# Substitutions in an antibody Fv against a ComEA family protein

The binder covers a surface of helices and adjoining loops on a ComEA family DNA-binding protein from Evtepia gabavorous, where acidic and basic side chains mix with leucines and small polar residues. All structures and binding changes here are computed by modelling, and none is measured.

Target sequence: MTKNPTAQTSQPVEEPEAPGMLEGEVLDLNTATLSDLMRLPGIGEKKGSAILAWRQEKGGFSAVEELLEVKGIGEATLERLRPYVTVGVPAVEKGGDHGTDSGG

Starting Fv: VH: EVQLEESGPELVKPGASVKISCKASGYTFTQHAINWLRQKPGQGLEWIGWVRTRNTRYNEKFKDKATLTADTSSSIVYMHLSSLTSDDNAVYFCTRYNGKGQFDYWGEGTLLTVSS VL: DILMTQTPLSLPVSLGDQASISCRSSQSLQLSTGINLLEWYLQKPGQSPTLLIYKASDLESGVPDRFSGSGSGTDFTLKISRVEAEDLGVYYCFQFLYNPPTFGAGTKLEVK

The two are predicted to dock like this:
Amino acid sequence: MTKNPTAQTSQPVEEPEAPGMLEGEVLDLNTATLSDLMRLPGIGEKKGSAILAWRQEKGGFSAVEELLEVKGIGEATLERLRPYVTVGVPAVEKGGDHGTDSGG
Amino acid sequence: EVQLEESGPELVKPGASVKISCKASGYTFTQHAINWLRQKPGQGLEWIGWVRTRNTRYNEKFKDKATLTADTSSSIVYMHLSSLTSDDNAVYFCTRYNGKGQFDYWGEGTLLTVSS
Amino acid sequence: DILMTQTPLSLPVSLGDQASISCRSSQSLQLSTGINLLEWYLQKPGQSPTLLIYKASDLESGVPDRFSGSGSGTDFTLKISRVEAEDLGVYYCFQFLYNPPTFGAGTKLEVK
């Protein structure tokens, strides 16, 4: 049952932190397209292009922190992006799939 | 040393479902997305989608046809194709994205034949 | 979806000829940095595709220098200076800049 409460429009709506992102969405920096990157907070065509150019030159991101090496991305921007980006999981992954096989 | 090993050919009846697999070896499985492509007889390549651990992306054209999953403990990607018709007759390739958005290693392809 | 239009769809040649294949995208594939994210793949008969060219003009390791790529924005060209038998097959241009990633319909290079 989904009920939307009455929209709270008596005050200006604060800017969403990630207006282009779906709930719970995390973008993989190494598979993201420009369209994907531009949905990140503070990332437009210019910064998105810079991320892709860096990825192309370096062969991919090994850590989210490497975004600091991208022109136009500083620590404040990185901290805004952290909840929404990943480079993948560690080489040895344990329990990443929480599902149990029901046929067990 | 990177290898992608696809499951063998499938012959199925219309209306059935099939699950095609792609076993990856020679690299850190979780660091690269595995993509699936379709190639109908005598036709070009169509991108179906990719999966990397629990992250997926689909071509809208295939969202009701294909489901991609990954088993990280075995390094196998699966593609489940449902409600098969002769329109699904094709070779299906798995391929790896590298960190530059390129398809650098490919499976040999899985022939799917849907016949009545 | 970004449409990738290849011409011609079939290119009959004699071995030793020069070949030229065109790819036009419905939107620019050029990043604001100037890099063009356009790739070319070759699928030889009975084989999986392989990468030939990335960034529109850069040859993948091991690709002979008789191959060249050029173009920018929406218009790209792959050329083979002297076609050899091992070059026969279907050539695809590919973009990954926008979702969904898309291929051209392919250009079949074959002996006439």

Numbering runs sequentially along each chain, without an antibody numbering scheme. Each trial makes one substitution in the template, the best design so far, and is compared with it.

## Trial 1

Q: What does heavy-chain R57->I do in CDR-H2?

A: It is computed to be strongly unfavorable. The arginine forms a salt bridge with target D36, despite lying near the like-charged target R39. Isoleucine cannot pair with a carboxylate, which may be why the variant has no reliable placement. The template keeps R57.

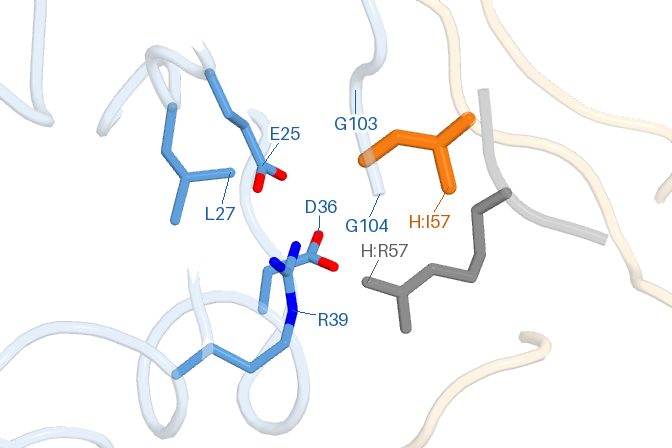
Heavy-chain R57->I with target residues including D36 and R39, showing the old side chain in gray, the new in orange and the target's residues in blue. In every panel, a dashed line is a polar contact in that particular model; the description keeps to bonds found in a majority of the models.

## Trial 2

Q: How does light-chain L31->M fare in CDR-L1?

A: This substitution is computed to be very unfavorable and is dropped. Leucine rests against target S49, L52 and A53 on a helix face, while the methionine variant cannot be positioned with confidence. Both side chains are nonpolar, so leucine's compact, branched shape probably matters.

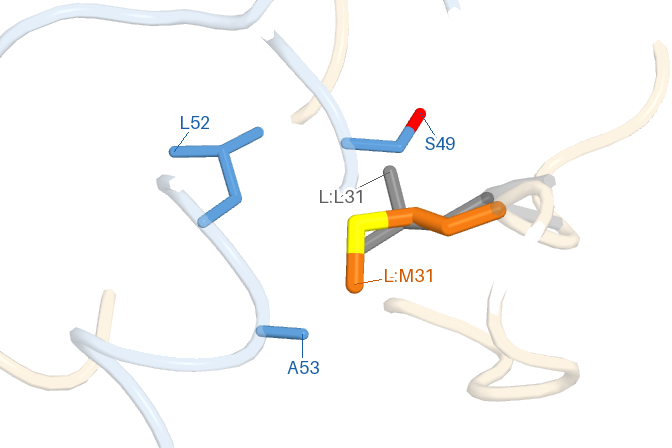
Light-chain L31->M with target S49, L52 and A53.

## Trial 3

Q: What follows from heavy-chain N55->W in CDR-H2?

A: A strongly unfavorable change is computed, so N55 stays. The asparagine only grazes target V26, and with tryptophan the binding arrangement becomes uncertain. A lightly used position may still lack room for a large ring.

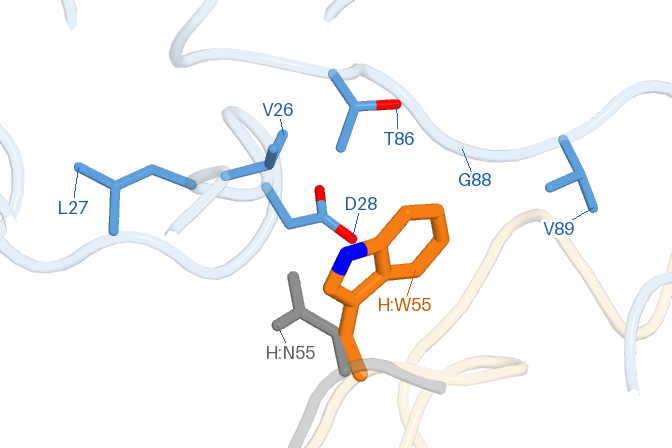
Heavy-chain N55->W laid onto the earlier design's pose, with target residues including V26, D28 and V89.

## Trial 4

Q: What is the effect of light-chain L97->F in CDR-L3?

A: It is computed to be highly unfavorable. The leucine lies against target L34, and their backbones share a hydrogen bond. No dependable pose emerges with phenylalanine, whose rigid ring may fit poorly here. The template is unchanged.

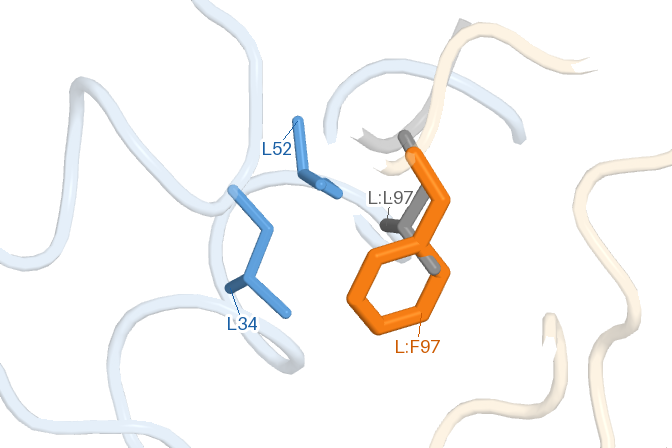
Light-chain L97->F laid onto the earlier design's pose, with target L34 and L52.

## Trial 5

Q: What happens with light-chain Y98->L in CDR-L3?

A: The result is computed to be about neutral. Tyrosine brushes target T33, L34 and S35, whereas leucine settles against S35, and light-chain F96 gains contact with target T33. These adjustments bring no clear advantage, so Y98 remains.

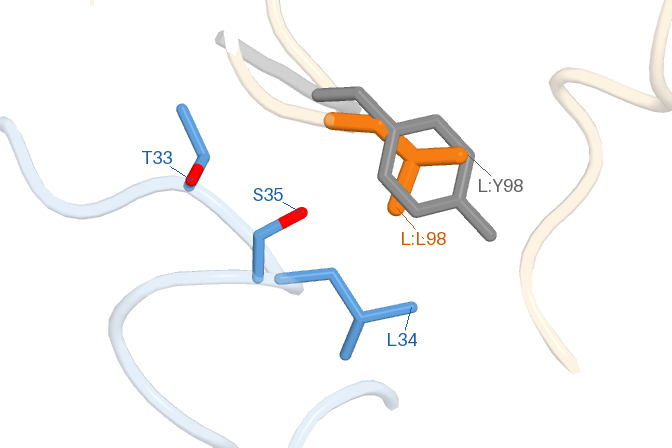
Light-chain Y98->L with target T33, L34 and S35.

## Trial 6

Q: How does light-chain Y54->V, in the framework, compare?

A: It too is computed to be neutral and is not adopted. Tyrosine just reaches target Q56, and valine makes no lasting target contact. Elsewhere, heavy-chain Y97 gains a hydrogen bond to the target N30 backbone, and light-chain F96 meets target T33. The tyrosine ring appears dispensable.

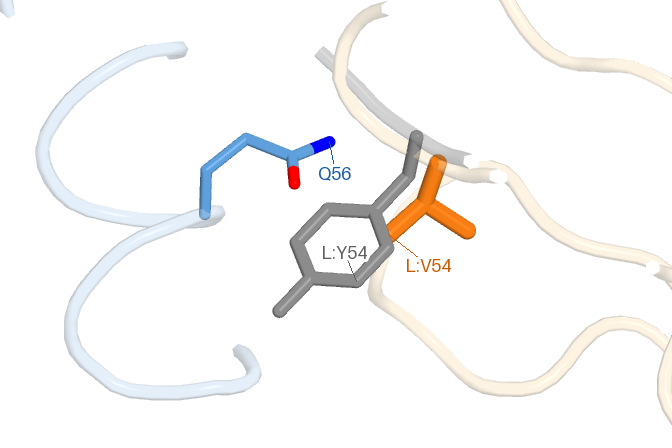
Light-chain Y54->V with target Q56.

## Trial 7

Q: What does heavy-chain K100->R do in CDR-H3?

A: It is computed to be favorable and joins the template. Lysine lies against target Q56 and G59, where a helix gives way to a loop. Arginine keeps those contacts and adds hydrogen bonding to Q56, involving both its own backbone and the target's. Its guanidinium group suits the exposed carbonyls typical of a helix end, which plausibly outweighs a hydrogen bond lost between light-chain S32 and target S49.

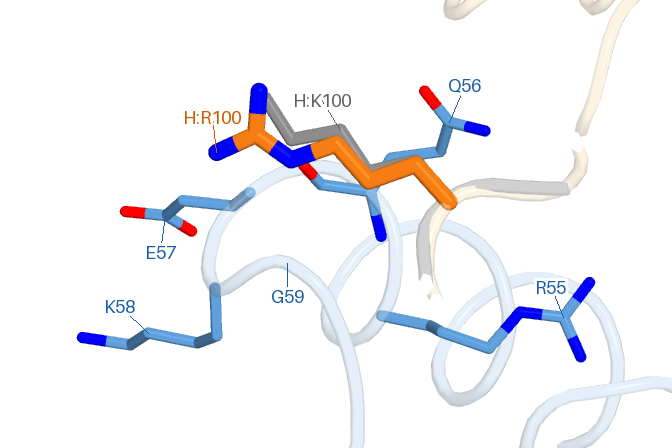
Heavy-chain K100->R with target R55 through G59.

## Trial 8

Q: What comes of heavy-chain G99->D in CDR-H3?

A: Little changes, as it is computed to be neutral. The glycine backbone hydrogen-bonds to target R55, while aspartate instead contacts target N30. One interaction seems to offset the other, and the template retains G99.

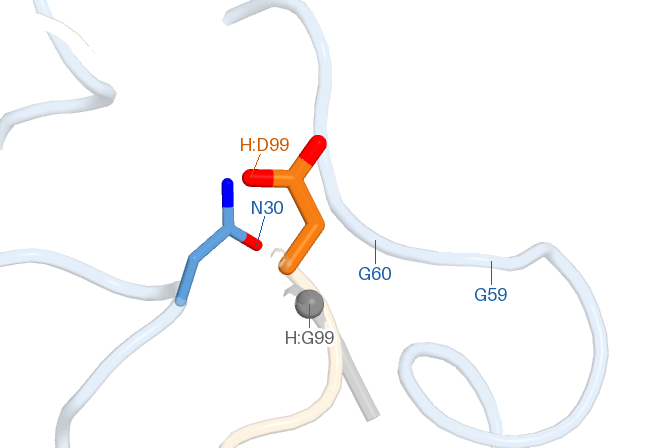
Heavy-chain G99->D with target N30, G59 and G60.

## Trial 9

Q: How does light-chain F96->N fare in CDR-L3?

A: This substitution is computed to be favorable and is carried forward. Phenylalanine skims target T33 and R55, asparagine skims only T33, and the binder shifts on the target. The direct contacts do not explain the gain. A smaller, uncharged side chain may let the surrounding loops seat better.

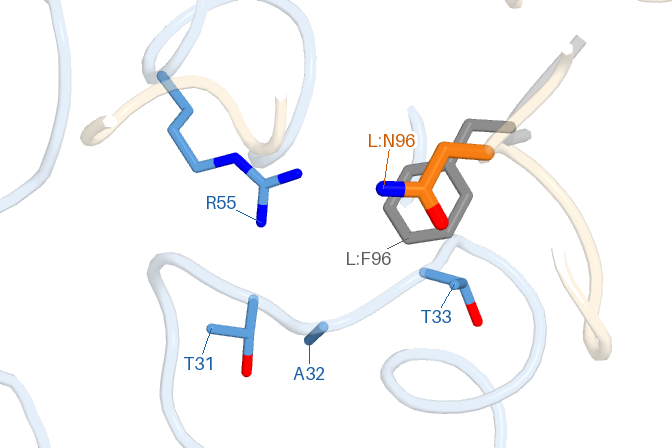
Light-chain F96->N with target T31, A32, T33 and R55.

## Trial 10

Q: What is the effect of heavy-chain Y97->M in CDR-H3?

A: A neutral result is computed, so Y97 stays. Methionine rests on target T31 as tyrosine does, and the heavy-chain G99 backbone regains its hydrogen bond to target R55. Covering this threonine apparently needs no aromatic ring.

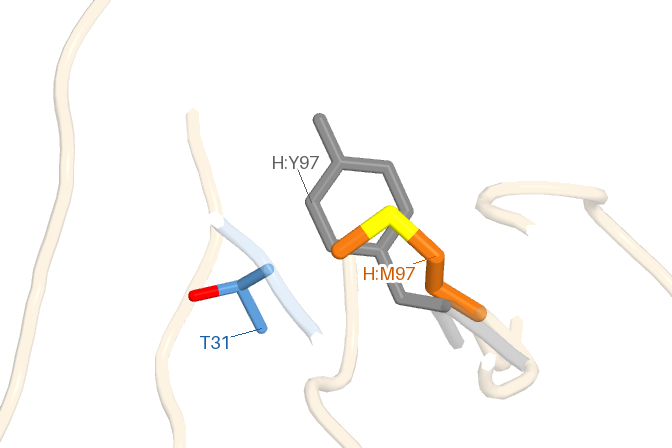
Heavy-chain Y97->M with target T31.

## Trial 11

Q: What happens with light-chain N96->D in CDR-L3?

A: It is computed to be strongly unfavorable, and N96 is kept. Both residues touch target T33 only lightly. Heavy-chain R100 loses its hydrogen bond to the target Q56 backbone, while heavy-chain Q102 gains one to Q56. Since aspartate and asparagine are nearly the same size, the likely cost is a negative charge with no partner.

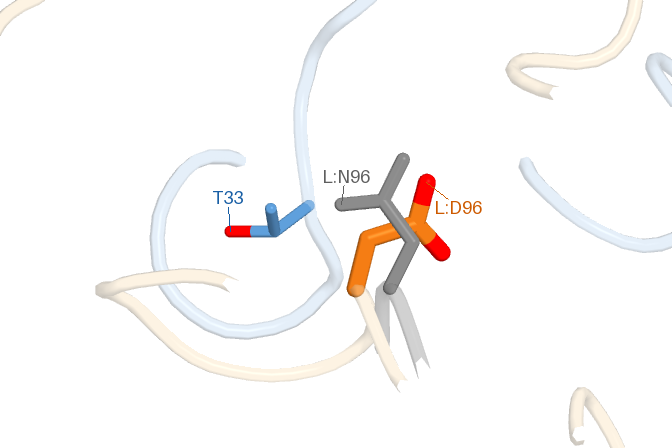
Light-chain N96->D with target T33.

## Trial 12

Q: How does light-chain L97->F behave in the current template?

A: Again it is computed to be highly unfavorable and is dropped. Phenylalanine keeps the backbone hydrogen bond and side-chain contact with target L34, but the binder moves, and light-chain Y98 loses the contact it now has with L34. The ring may preserve its own interactions at its neighbor's expense.

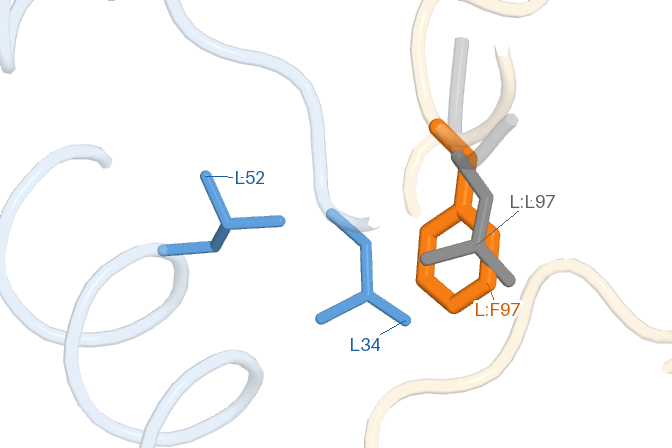
Light-chain L97->F with target L34 and L52.

## Trial 13

Q: What does heavy-chain R52->K do in CDR-H2?

A: The change is computed to be favorable and enters the template. Like arginine, lysine lies against target D28, forms a salt bridge with it and hydrogen-bonds to the target V87 backbone. It also contacts target G88. Its slimmer tip may fit better between these loops while supplying the same charge.

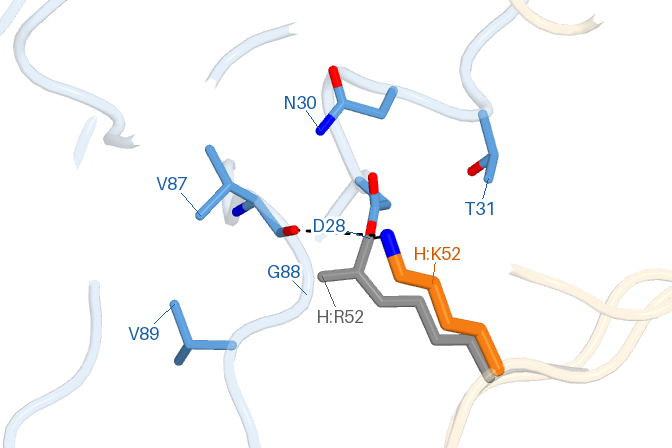
Heavy-chain R52->K with target residues including D28, V87 and G88.

## Trial 14

Q: What follows from light-chain L97->I in CDR-L3?

A: It is computed to be neutral, leaving L97 in place. Isoleucine keeps the contact and backbone hydrogen bond with target L34, and backbone bonding extends to target S35. Together with the phenylalanine trials, this suggests a site suited to a leucine-sized aliphatic group.

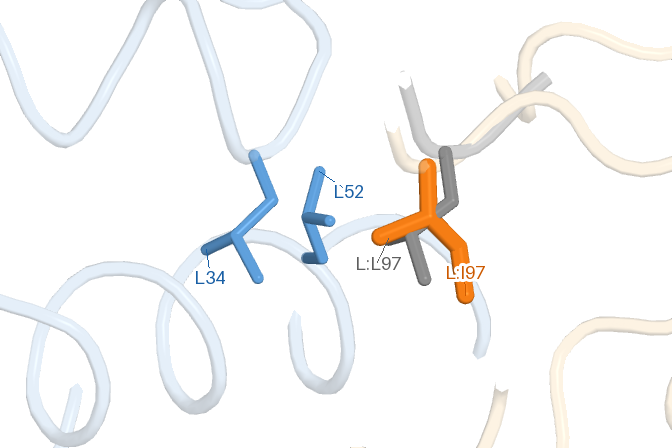
Light-chain L97->I with target L34 and L52.

## Trial 15

Q: How does heavy-chain N98->D compare in CDR-H3?

A: The outcome is computed to be essentially neutral, so N98 remains. Either residue makes only glancing contact with target N30, and light-chain K55 picks up contact with target Q56. Unlike light-chain position 96, this position seems to tolerate a negative charge.

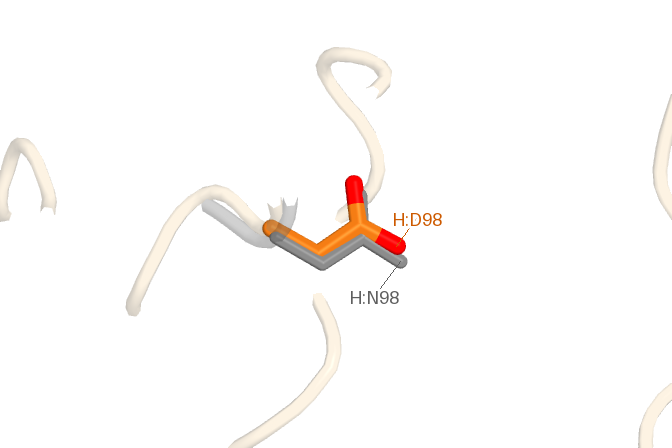
Heavy-chain N98->D, with no target residue close enough to be drawn.

## Trial 16

Q: What is the effect of light-chain L31->N in CDR-L1?

A: It is computed to be strongly unfavorable and is not kept. Leucine covers target S49, L52 and A53, but the variant adopts a different pose, with asparagine touching target G20 and hydrogen-bonding to its backbone. A polar amide probably suits the largely nonpolar helix patch poorly, and the methionine trial suggests that shape counts as well.

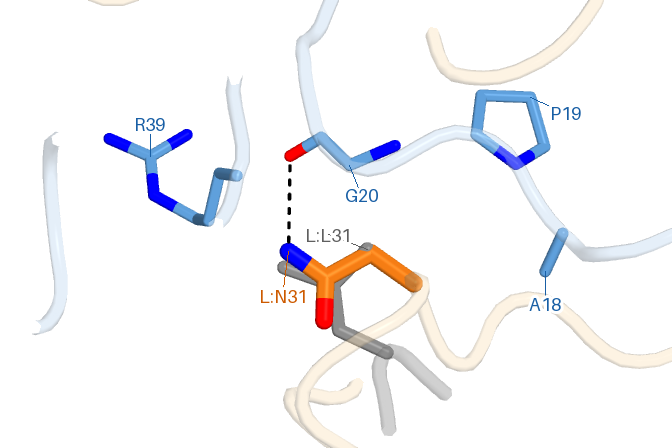
Light-chain L31->N, with the old binder laid onto the new pose and target A18, P19, G20 and R39 drawn.

## The resulting design

The best design carries heavy-chain R52->K/K100->R and light-chain F96->N. It is computed to be far more favorable than the starting Fv, and its interface is predicted with confidence.

Final Fv: VH: EVQLEESGPELVKPGASVKISCKASGYTFTQHAINWLRQKPGQGLEWIGWVKTRNTRYNEKFKDKATLTADTSSSIVYMHLSSLTSDDNAVYFCTRYNGRGQFDYWGEGTLLTVSS VL: DILMTQTPLSLPVSLGDQASISCRSSQSLQLSTGINLLEWYLQKPGQSPTLLIYKASDLESGVPDRFSGSGSGTDFTLKISRVEAEDLGVYYCFQNLYNPPTFGAGTKLEVK

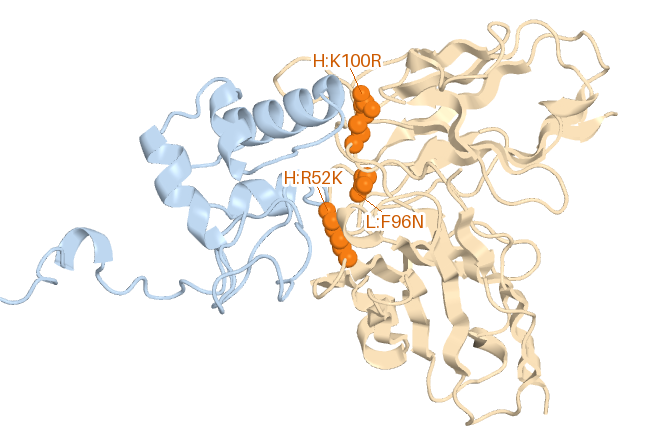
The whole final complex, with the target in pale blue, the binder in pale orange and the side chains that differ from the start as orange spheres.

## What this target wants from a binder

The predictions favor positive heavy-chain side chains at the target's aspartates: K52 at D28 and R57 at D36. They also favor heavy-chain R100 hydrogen-bonding to target Q56 at the helix end. Lysine is preferred at position 52 and arginine at 100, so the two are not interchangeable.

On the light chain, the predictions favor branched aliphatic groups: L31 against target S49, L52 and A53, and leucine or isoleucine at 97 against target L34. Small, uncharged asparagine does best of the residues tried at light-chain 96. Heavy-chain W50 on target T31 and the hydrogen bonds from light-chain N99 to target T33 and D36 also support the modelled interface, though neither position is varied.

The substitutions tried at heavy-chain 97, 98 and 99 and light-chain 54 and 98 make little computed difference. The predictions argue against large rings at heavy-chain 55 and light-chain 97, aspartate at light-chain 96, isoleucine at heavy-chain 57, and methionine or asparagine at light-chain 31.